Mutating a nanobody against a DUF2867 protein

The target was a DUF2867 domain-containing protein from Alphaproteobacteria: MLIDKYIPSFQFSEQHSLEINAQASNVLRAAINYQPDNDSIIRAAIVIREFPNKFIDHIKRNSFPVKRPFSLRNFILLDHLEDHEVVFGLAGRFWQADYGQVLLQDRKDFMRFNDHGAAKLALNFSVERLGNNRTRLATETRVCCLDVEANRKFTPYWYLIRPVSGLIRRRMLATIGRMAMVS

The starting binder was a 123-residue nanobody: QVQLVESGGGLVQAGGSLRLSCAASGRDSLLAIMAWFRQAPGKEREFVAAVRLLGFRTYADSVKGRFTISRDNAKNTVFLQMNSLKPEDTAVYYCAATNNFGFSAEEDYYSYWGQGTQVTVSS

Predicted complex (target, then binder):
Amino acid sequence: MLIDKYIPSFQFSEQHSLEINAQASNVLRAAINYQPDNDSIIRAAIVIREFPNKFIDHIKRNSFPVKRPFSLRNFILLDHLEDHEVVFGLAGRFWQADYGQVLLQDRKDFMRFNDHGAAKLALNFSVERLGNNRTRLATETRVCCLDVEANRKFTPYWYLIRPVSGLIRRRMLATIGRMAMVS
Amino acid sequence: QVQLVESGGGLVQAGGSLRLSCAASGRDSLLAIMAWFRQAPGKEREFVAAVRLLGFRTYADSVKGRFTISRDNAKNTVFLQMNSLKPEDTAVYYCAATNNFGFSAEEDYYSYWGQGTQVTVSS
């Protein structure tokens, strides 16, 4: 798996899969072209999650807004194996109100990132041919906390968000599947 | 660090065609999205077209049906075929690229920019 190249060691992971009646190349293409910002339920979940951040910004002495709201658009492309797998990356302090966002431009920024108290995240989409126009689409998220402090802070956050994260990922795969079947 | 270099700009009569190209050079990195923007004199820079790594192409309404974007992933090169050119298409055309996952027509999402190439359409 390409994801092993980017996060070979991790403390947290989440995996989901869906069987889709489409060719593997069409499924992976749909996954690469997926636009989460167009999904009304995912957008609603993001708005609800960010409401406390906007309230905190209003109260802060400097009254500065959150500089970069969380968005799946902040993932960067790390790697791609044609007709098999695509890998995206993100870094930050995801348990913080503003996610402690780190702006990465490329794969090398991701690999070099080693800030204390922070974490790296990789997300893949992979496809497996099942035969006769059927494909298994899988997604794996891996989180590597870069030190003990990050692990301690991320752990309660991880377990708090797991039910919502699971629902969002299953909806994401279903949407990608529909995109792949209409091509 | 990625550098983008545009070519193919010039002067053309209305109704004519031009093909712009933009080569990405530098380190061996995949670019998730390559795009073209343009800026006419006295106007803000505006989105023209984008193409993702394996595909979906997006066009501004003002150029749909006339412009075609394509990319060669092996060479990290994007092309803009501009047909049926109008004087209103006169602008500096900028190549842009990003590794960000989601598409955006907003220039803030693009990490890499070329210096631009002039396209002038005479009537």

The site combined a helical stretch of the target, from R29 to P36, with a segment running from L72 into a strand that carries L77 and H80. The binder's CDR1 loop lay against target L77, D79 and K108, while CDR2 covered target R29, I32, N33, Q35 and H80. CDR3 paired its backbone with target F75 and L77 and set its own F101 among hydrophobic side chains.

Numbering is sequential along each chain and follows no antibody scheme. All structures and binding changes here are computed predictions, not laboratory observations. Each mutant was made from the baseline, meaning the best design up to that point.

1. With L30W/Y109E/S111T introduced, the binder's predicted affinity for the target fell. Binder L30 had rested on target L77 and D79, Y109 on target R73, and S111 on target Q105. The mutant could not be placed reliably, so its contacts cannot say which mutation did the damage.

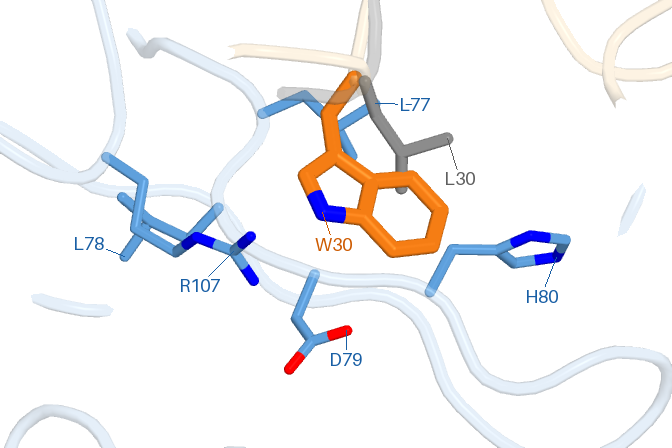
L30W, with the old side chain in gray, the new one in orange, and target residues including L77, D79 and H80 in blue. Dashes in these pictures mark polar contacts in a single prediction; the text goes by what most predictions agree on, which may be fewer bonds.

2. What D28S/R52K/L54F did, basically, was leave predicted binding about as it was. Binder K52 still hydrogen-bonded to the target backbone, and F54 covered target R29, I32 and H80 as leucine had. S28 made no lasting contact. Binder F103 picked up target Q35 while binder L53 let go of target H80, so small gains and losses may have cancelled. The starting design remained the baseline.

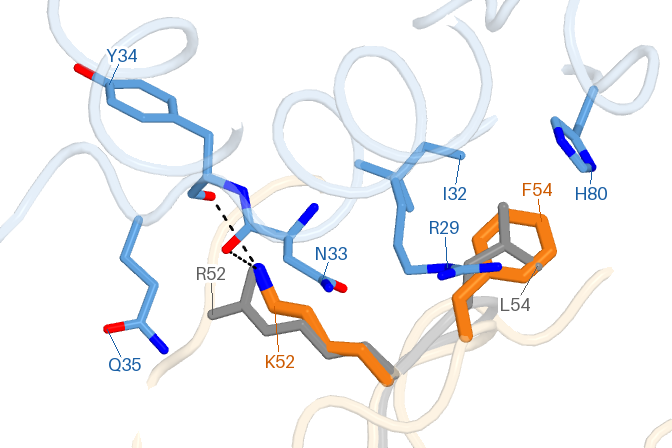
L54F and R52K beside target R29, I32, N33, Y34, Q35 and H80.

3. The way I see it, R57T/F101W/Y109D was a gain for predicted binding, and it became the baseline. Like the phenylalanine before it, binder W101 lay against target Y34, F75 and F88, but it traded target P36 and L72 for L123 and F125. It also gained hydrogen bonds to the target backbone at A31, I32 and R73. Tryptophan's larger ring and NH donor plausibly suit a greasy pocket edged with backbone carbonyls. Binder D109 formed salt bridges with target R68 and R73, where tyrosine had only leaned on R73, and position 57 stayed out of contact. Since the mutations came together, none can claim the credit alone.

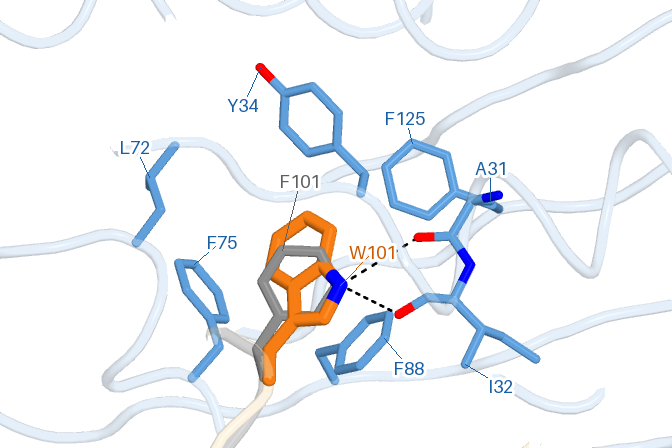
F101W among target A31, I32, Y34, L72, F75, F88 and F125.

4. With L53T in place, modelled affinity dropped. Binder L53 had sat against target H80, whereas threonine only grazed target L77. The shorter, more polar side chain probably could not cover the histidine ring, and a contact gained between binder R27 and target K108 did not compensate.

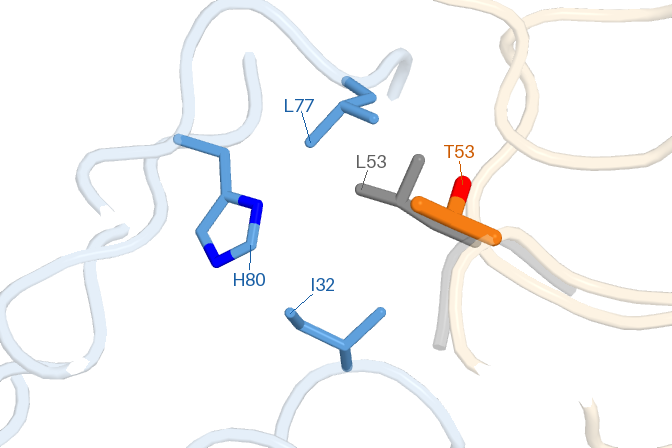
L53T with target I32, L77 and H80.

5. What D28E did was leave computed binding essentially unchanged, so D28 stayed. The aspartate had formed a salt bridge with target R107, while glutamate merely brushed target D106. That bridge was apparently worth little, as is common for charge pairs exposed to water.

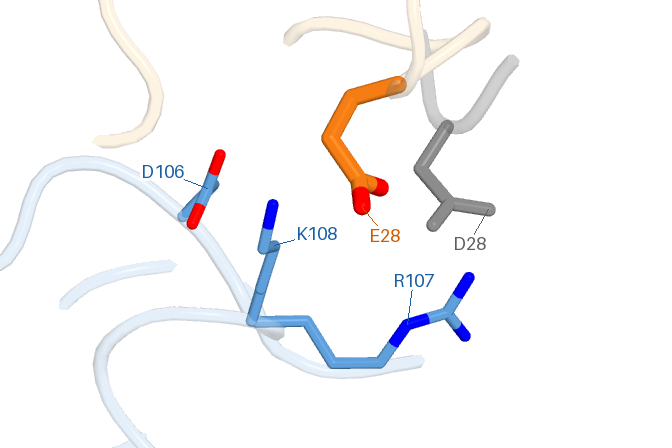
D28E near target D106, R107 and K108.

6. As I read it, G102F was a gain for predicted binding, and it was carried forward. Glycine had hardly reached target Q35 and R73, but the new ring lay against both, and against target Y34 and P36. It seems to have covered unused surface, which outweighed losing the backbone hydrogen bond between binder W101 and target R73.

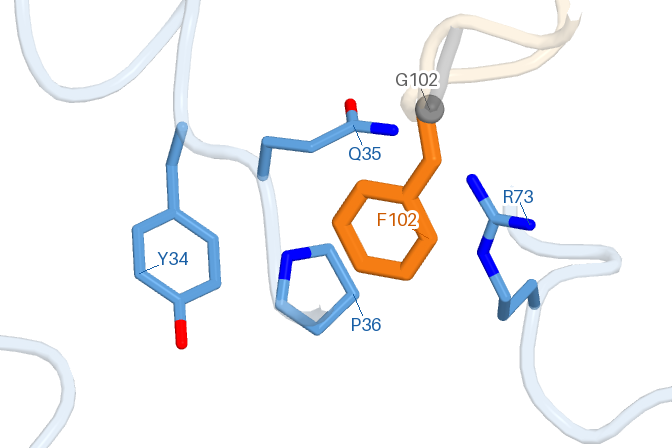
G102F with target Y34, Q35, P36 and R73.

7. With F56D introduced, predicted affinity rose, and this mutant became the baseline. Both side chains rested on target N33, so the contacts do not explain the gain. Aspartate might benefit from the positive charge of nearby target R29, though no salt bridge appeared.

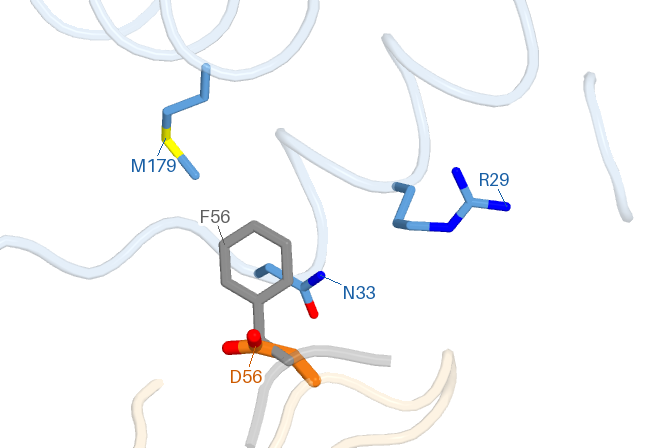
F56D near target R29, N33 and M179.

8. Basically, A105P left modelled binding where it was and was not kept. Neither alanine nor proline made lasting contact with the target, and CDR3 seemed to tolerate the stiffer residue.

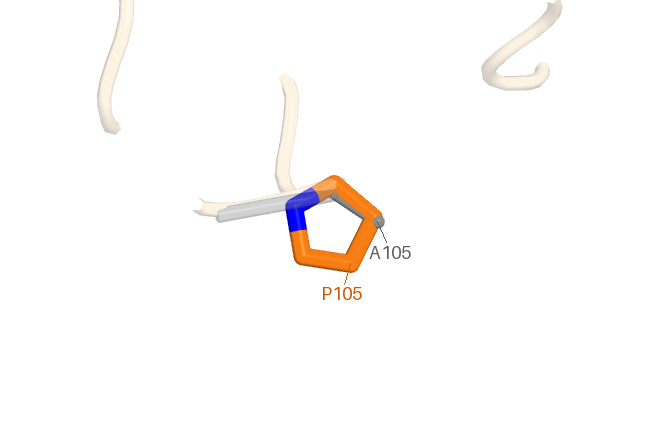
A105P, with no target residue close enough to draw.

9. To my eye, L54W/F103Y/D109Q was a loss for predicted binding. Binder W54 still covered target R29, I32 and H80, and Y103 kept the hydrogen bond from its backbone to target Q35 while adding packing there. Q109, however, lost the salt bridge to target R68 and only skimmed target R73. The missing charge is a reasonable suspect, though it was not tested alone.

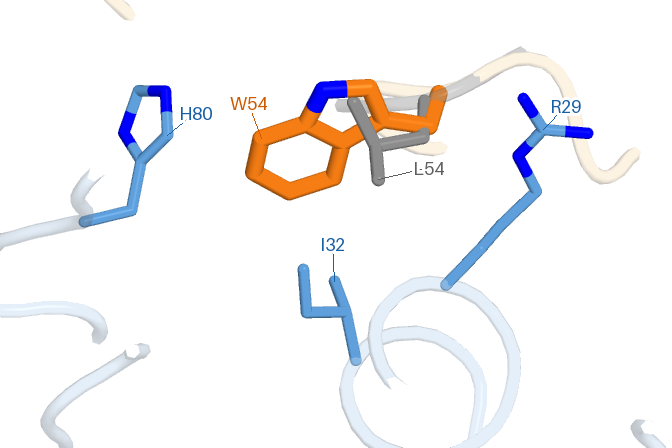
L54W beside target R29, I32 and H80.

10. With R27E/R52D/N100E introduced, computed affinity fell sharply, and no dependable binding position emerged. Binder R27 and N100 had made only glancing contacts, but R52 had hydrogen-bonded to target Q35 and to the target backbone at I32, N33 and Y34. Aspartate is short and cannot donate hydrogen bonds to carbonyls, which may explain part of the loss. The other new acids could also have contributed.

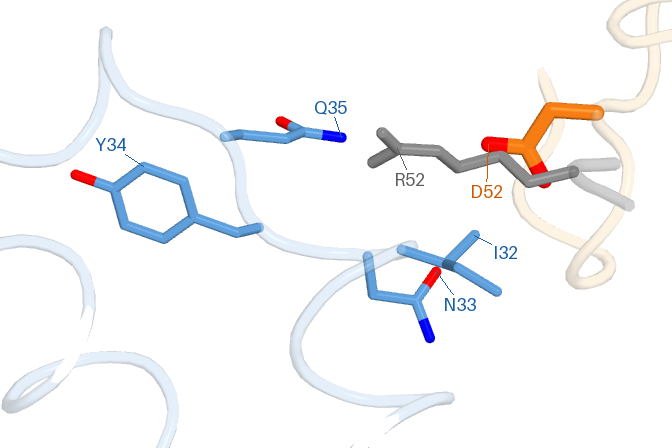
R52D with target I32, N33, Y34 and Q35.

11. What E107S did to predicted binding was next to nothing, and the baseline stood. The position had no steady target contact before or after, so its charge presumably mattered little.

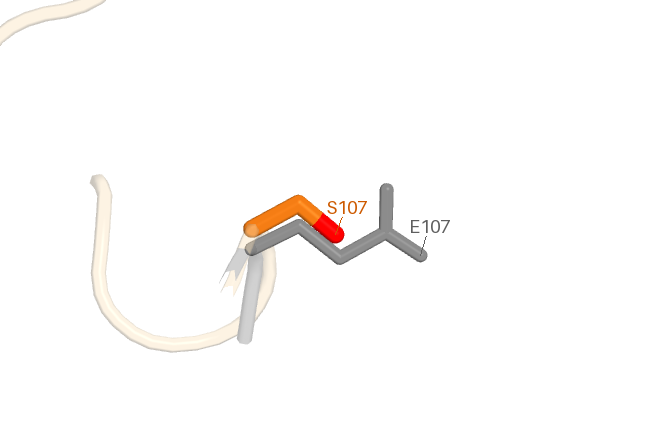
E107S, with no target residue within drawing range.

12. The way I see it, F102Y was a loss for modelled binding. Binder F102 had spread across target Y34, Q35, P36, L72 and R73, but tyrosine held on to R73 alone. Binder R52 also lost its hydrogen bond to target Q35. The added hydroxyl probably did not fit this spot and displaced the ring.

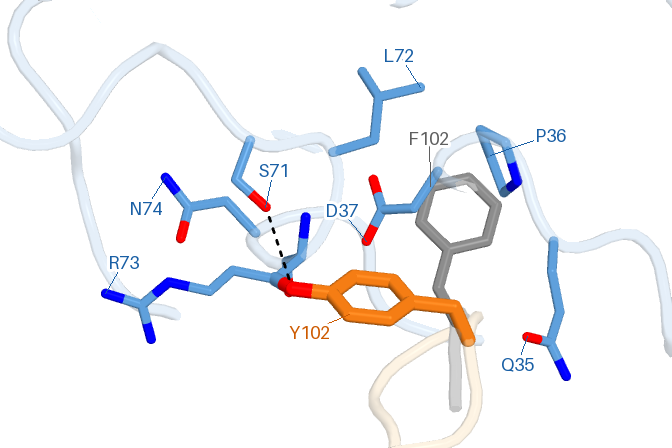
F102Y among target residues including Q35, P36, L72 and R73.

13. With L53K/D56Y/S111Q in place, expected affinity went down. Binder K53 still met target H80, Q111 still met target Q105, and Y56 reached target M179 as well as N33. Binder L54, though, slipped off target H80. Losing either leucine at 53 or aspartate at 56 could account for the drop, given the earlier mutants, but the contacts do not settle it.

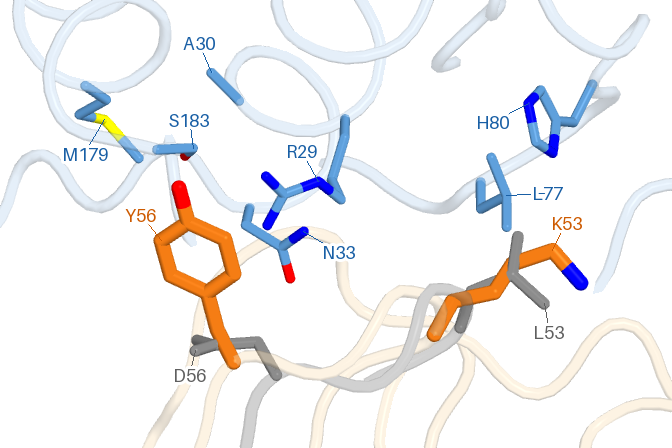
L53K and D56Y with target residues including R29, N33, H80 and M179.

14. What L53N did was cut predicted binding severely. Leucine had rested on target H80, and with asparagine there the binder could no longer be placed with confidence. Together with L53T, this suggests that the position needs a sizeable nonpolar side chain.

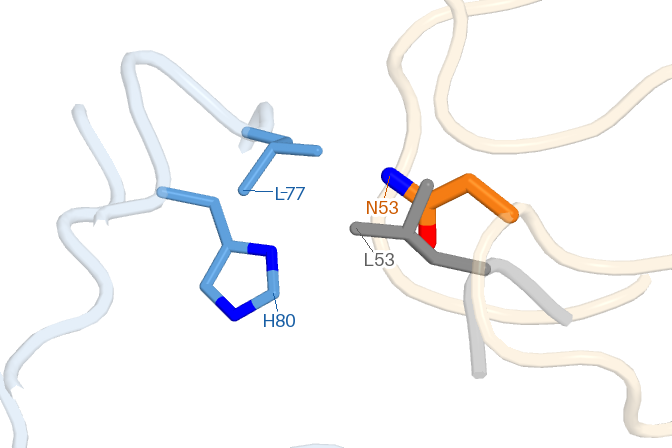
L53N near target L77 and H80.

15. As I read it, F103V was a large loss for computed binding. The backbone of binder F103 had hydrogen-bonded to target Q35, while valine made no lasting contact. Elsewhere, binder W101 lost its bond to target A31, F102 left target Y34, and L54 left target H80 while gaining a backbone hydrogen bond to target R29. Such scattered changes suggest that the ring helped hold CDR3 in shape.

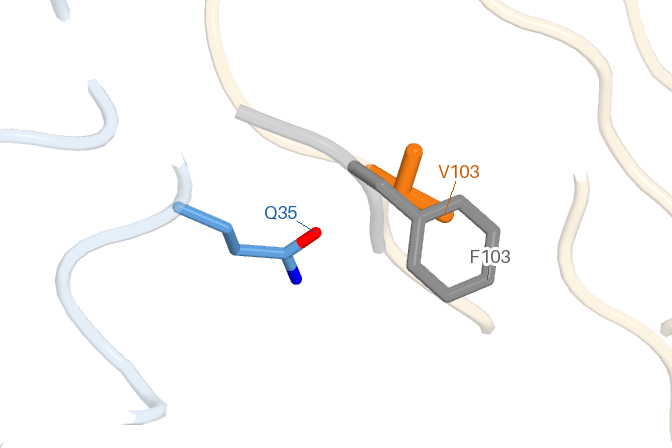
F103V beside target Q35.

16. With F103S introduced, predicted affinity fell steeply. Serine only grazed target Q35, and binder R52 lost its hydrogen bonds to target N33, Y34 and Q35. New bonds from binder L54 to target R29 and from binder D56 to target N33 did not make up for this. Both a small polar and a small nonpolar residue had now fared badly, pointing to a need for aromatic bulk.

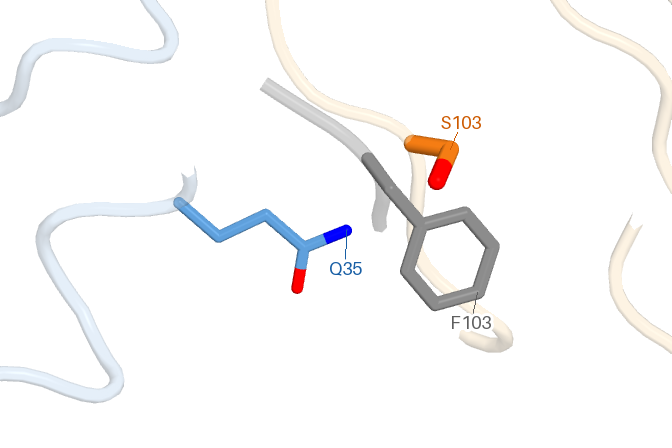
F103S beside target Q35.

17. What R52K/N100R/D108E did, basically, was leave modelled binding level, so it was not adopted. Binder K52 kept the hydrogen bonds to target I32 and Q35 but dropped those to N33 and Y34. Binder R100 added bonds to target N74 and the backbone of target R73, perhaps offsetting that, while position 108 stayed out of contact. As in mutant 2, lysine looked like a workable stand-in for arginine.

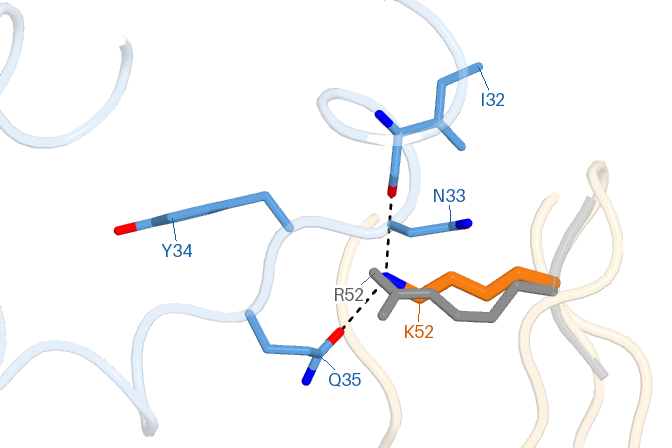
R52K with target I32, N33, Y34 and Q35.

18. To my eye, D28M/R52L/N100E was a heavy loss for predicted binding, and it left no trustworthy model of the complex. Binder D28 and N100 had been marginal contacts, while leucine could supply none of R52's side-chain hydrogen bonds. That points toward position 52, but N100E was also in mutant 10, so the two effects cannot be separated.

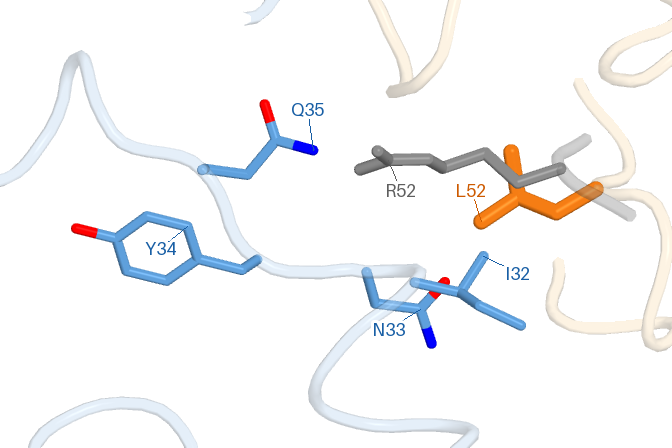
R52L with target I32, N33, Y34 and Q35.

The best design was mutant 7, which carried F56D/R57T/F101W/G102F/Y109D and was predicted to bind far better than the start, with a confidently modelled interface. Its sequence was: QVQLVESGGGLVQAGGSLRLSCAASGRDSLLAIMAWFRQAPGKEREFVAAVRLLGDTTYADSVKGRFTISRDNAKNTVFLQMNSLKPEDTAVYYCAATNNWFFSAEEDDYSYWGQGTQVTVSS

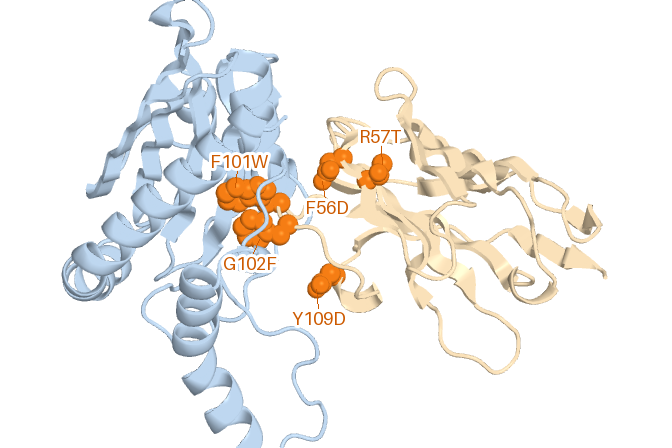
The whole final complex, with the target in pale blue, the binder in pale orange, and side chains that differ from the start as orange spheres.

Against this target, the predictions favored an aromatic run in the binder's CDR3. W101 filled the pocket lined by target Y34, F75, F88, L123 and F125, F102 covered the surface around target P36, and F103 probably braced the loop. An acid at binder 109 paired with target R68, although neither it nor W101 was tested alone. Backbone pairing from binder N99 and W101 to target L77 and F75 held the loop alongside the target, and binder L30 and A32 also rested on target L77.

In CDR2, the predictions favored a long, positively charged hydrogen-bond donor at 52, leucine at 53 against target H80, a hydrophobic residue at 54, and aspartate over phenylalanine at 56. They disfavored polar residues at binder 53, tyrosine at 102, small side chains at 103, and combinations that removed the charge at 52 or 109. The single mutations at binder 28, 105 and 107 made little predicted difference.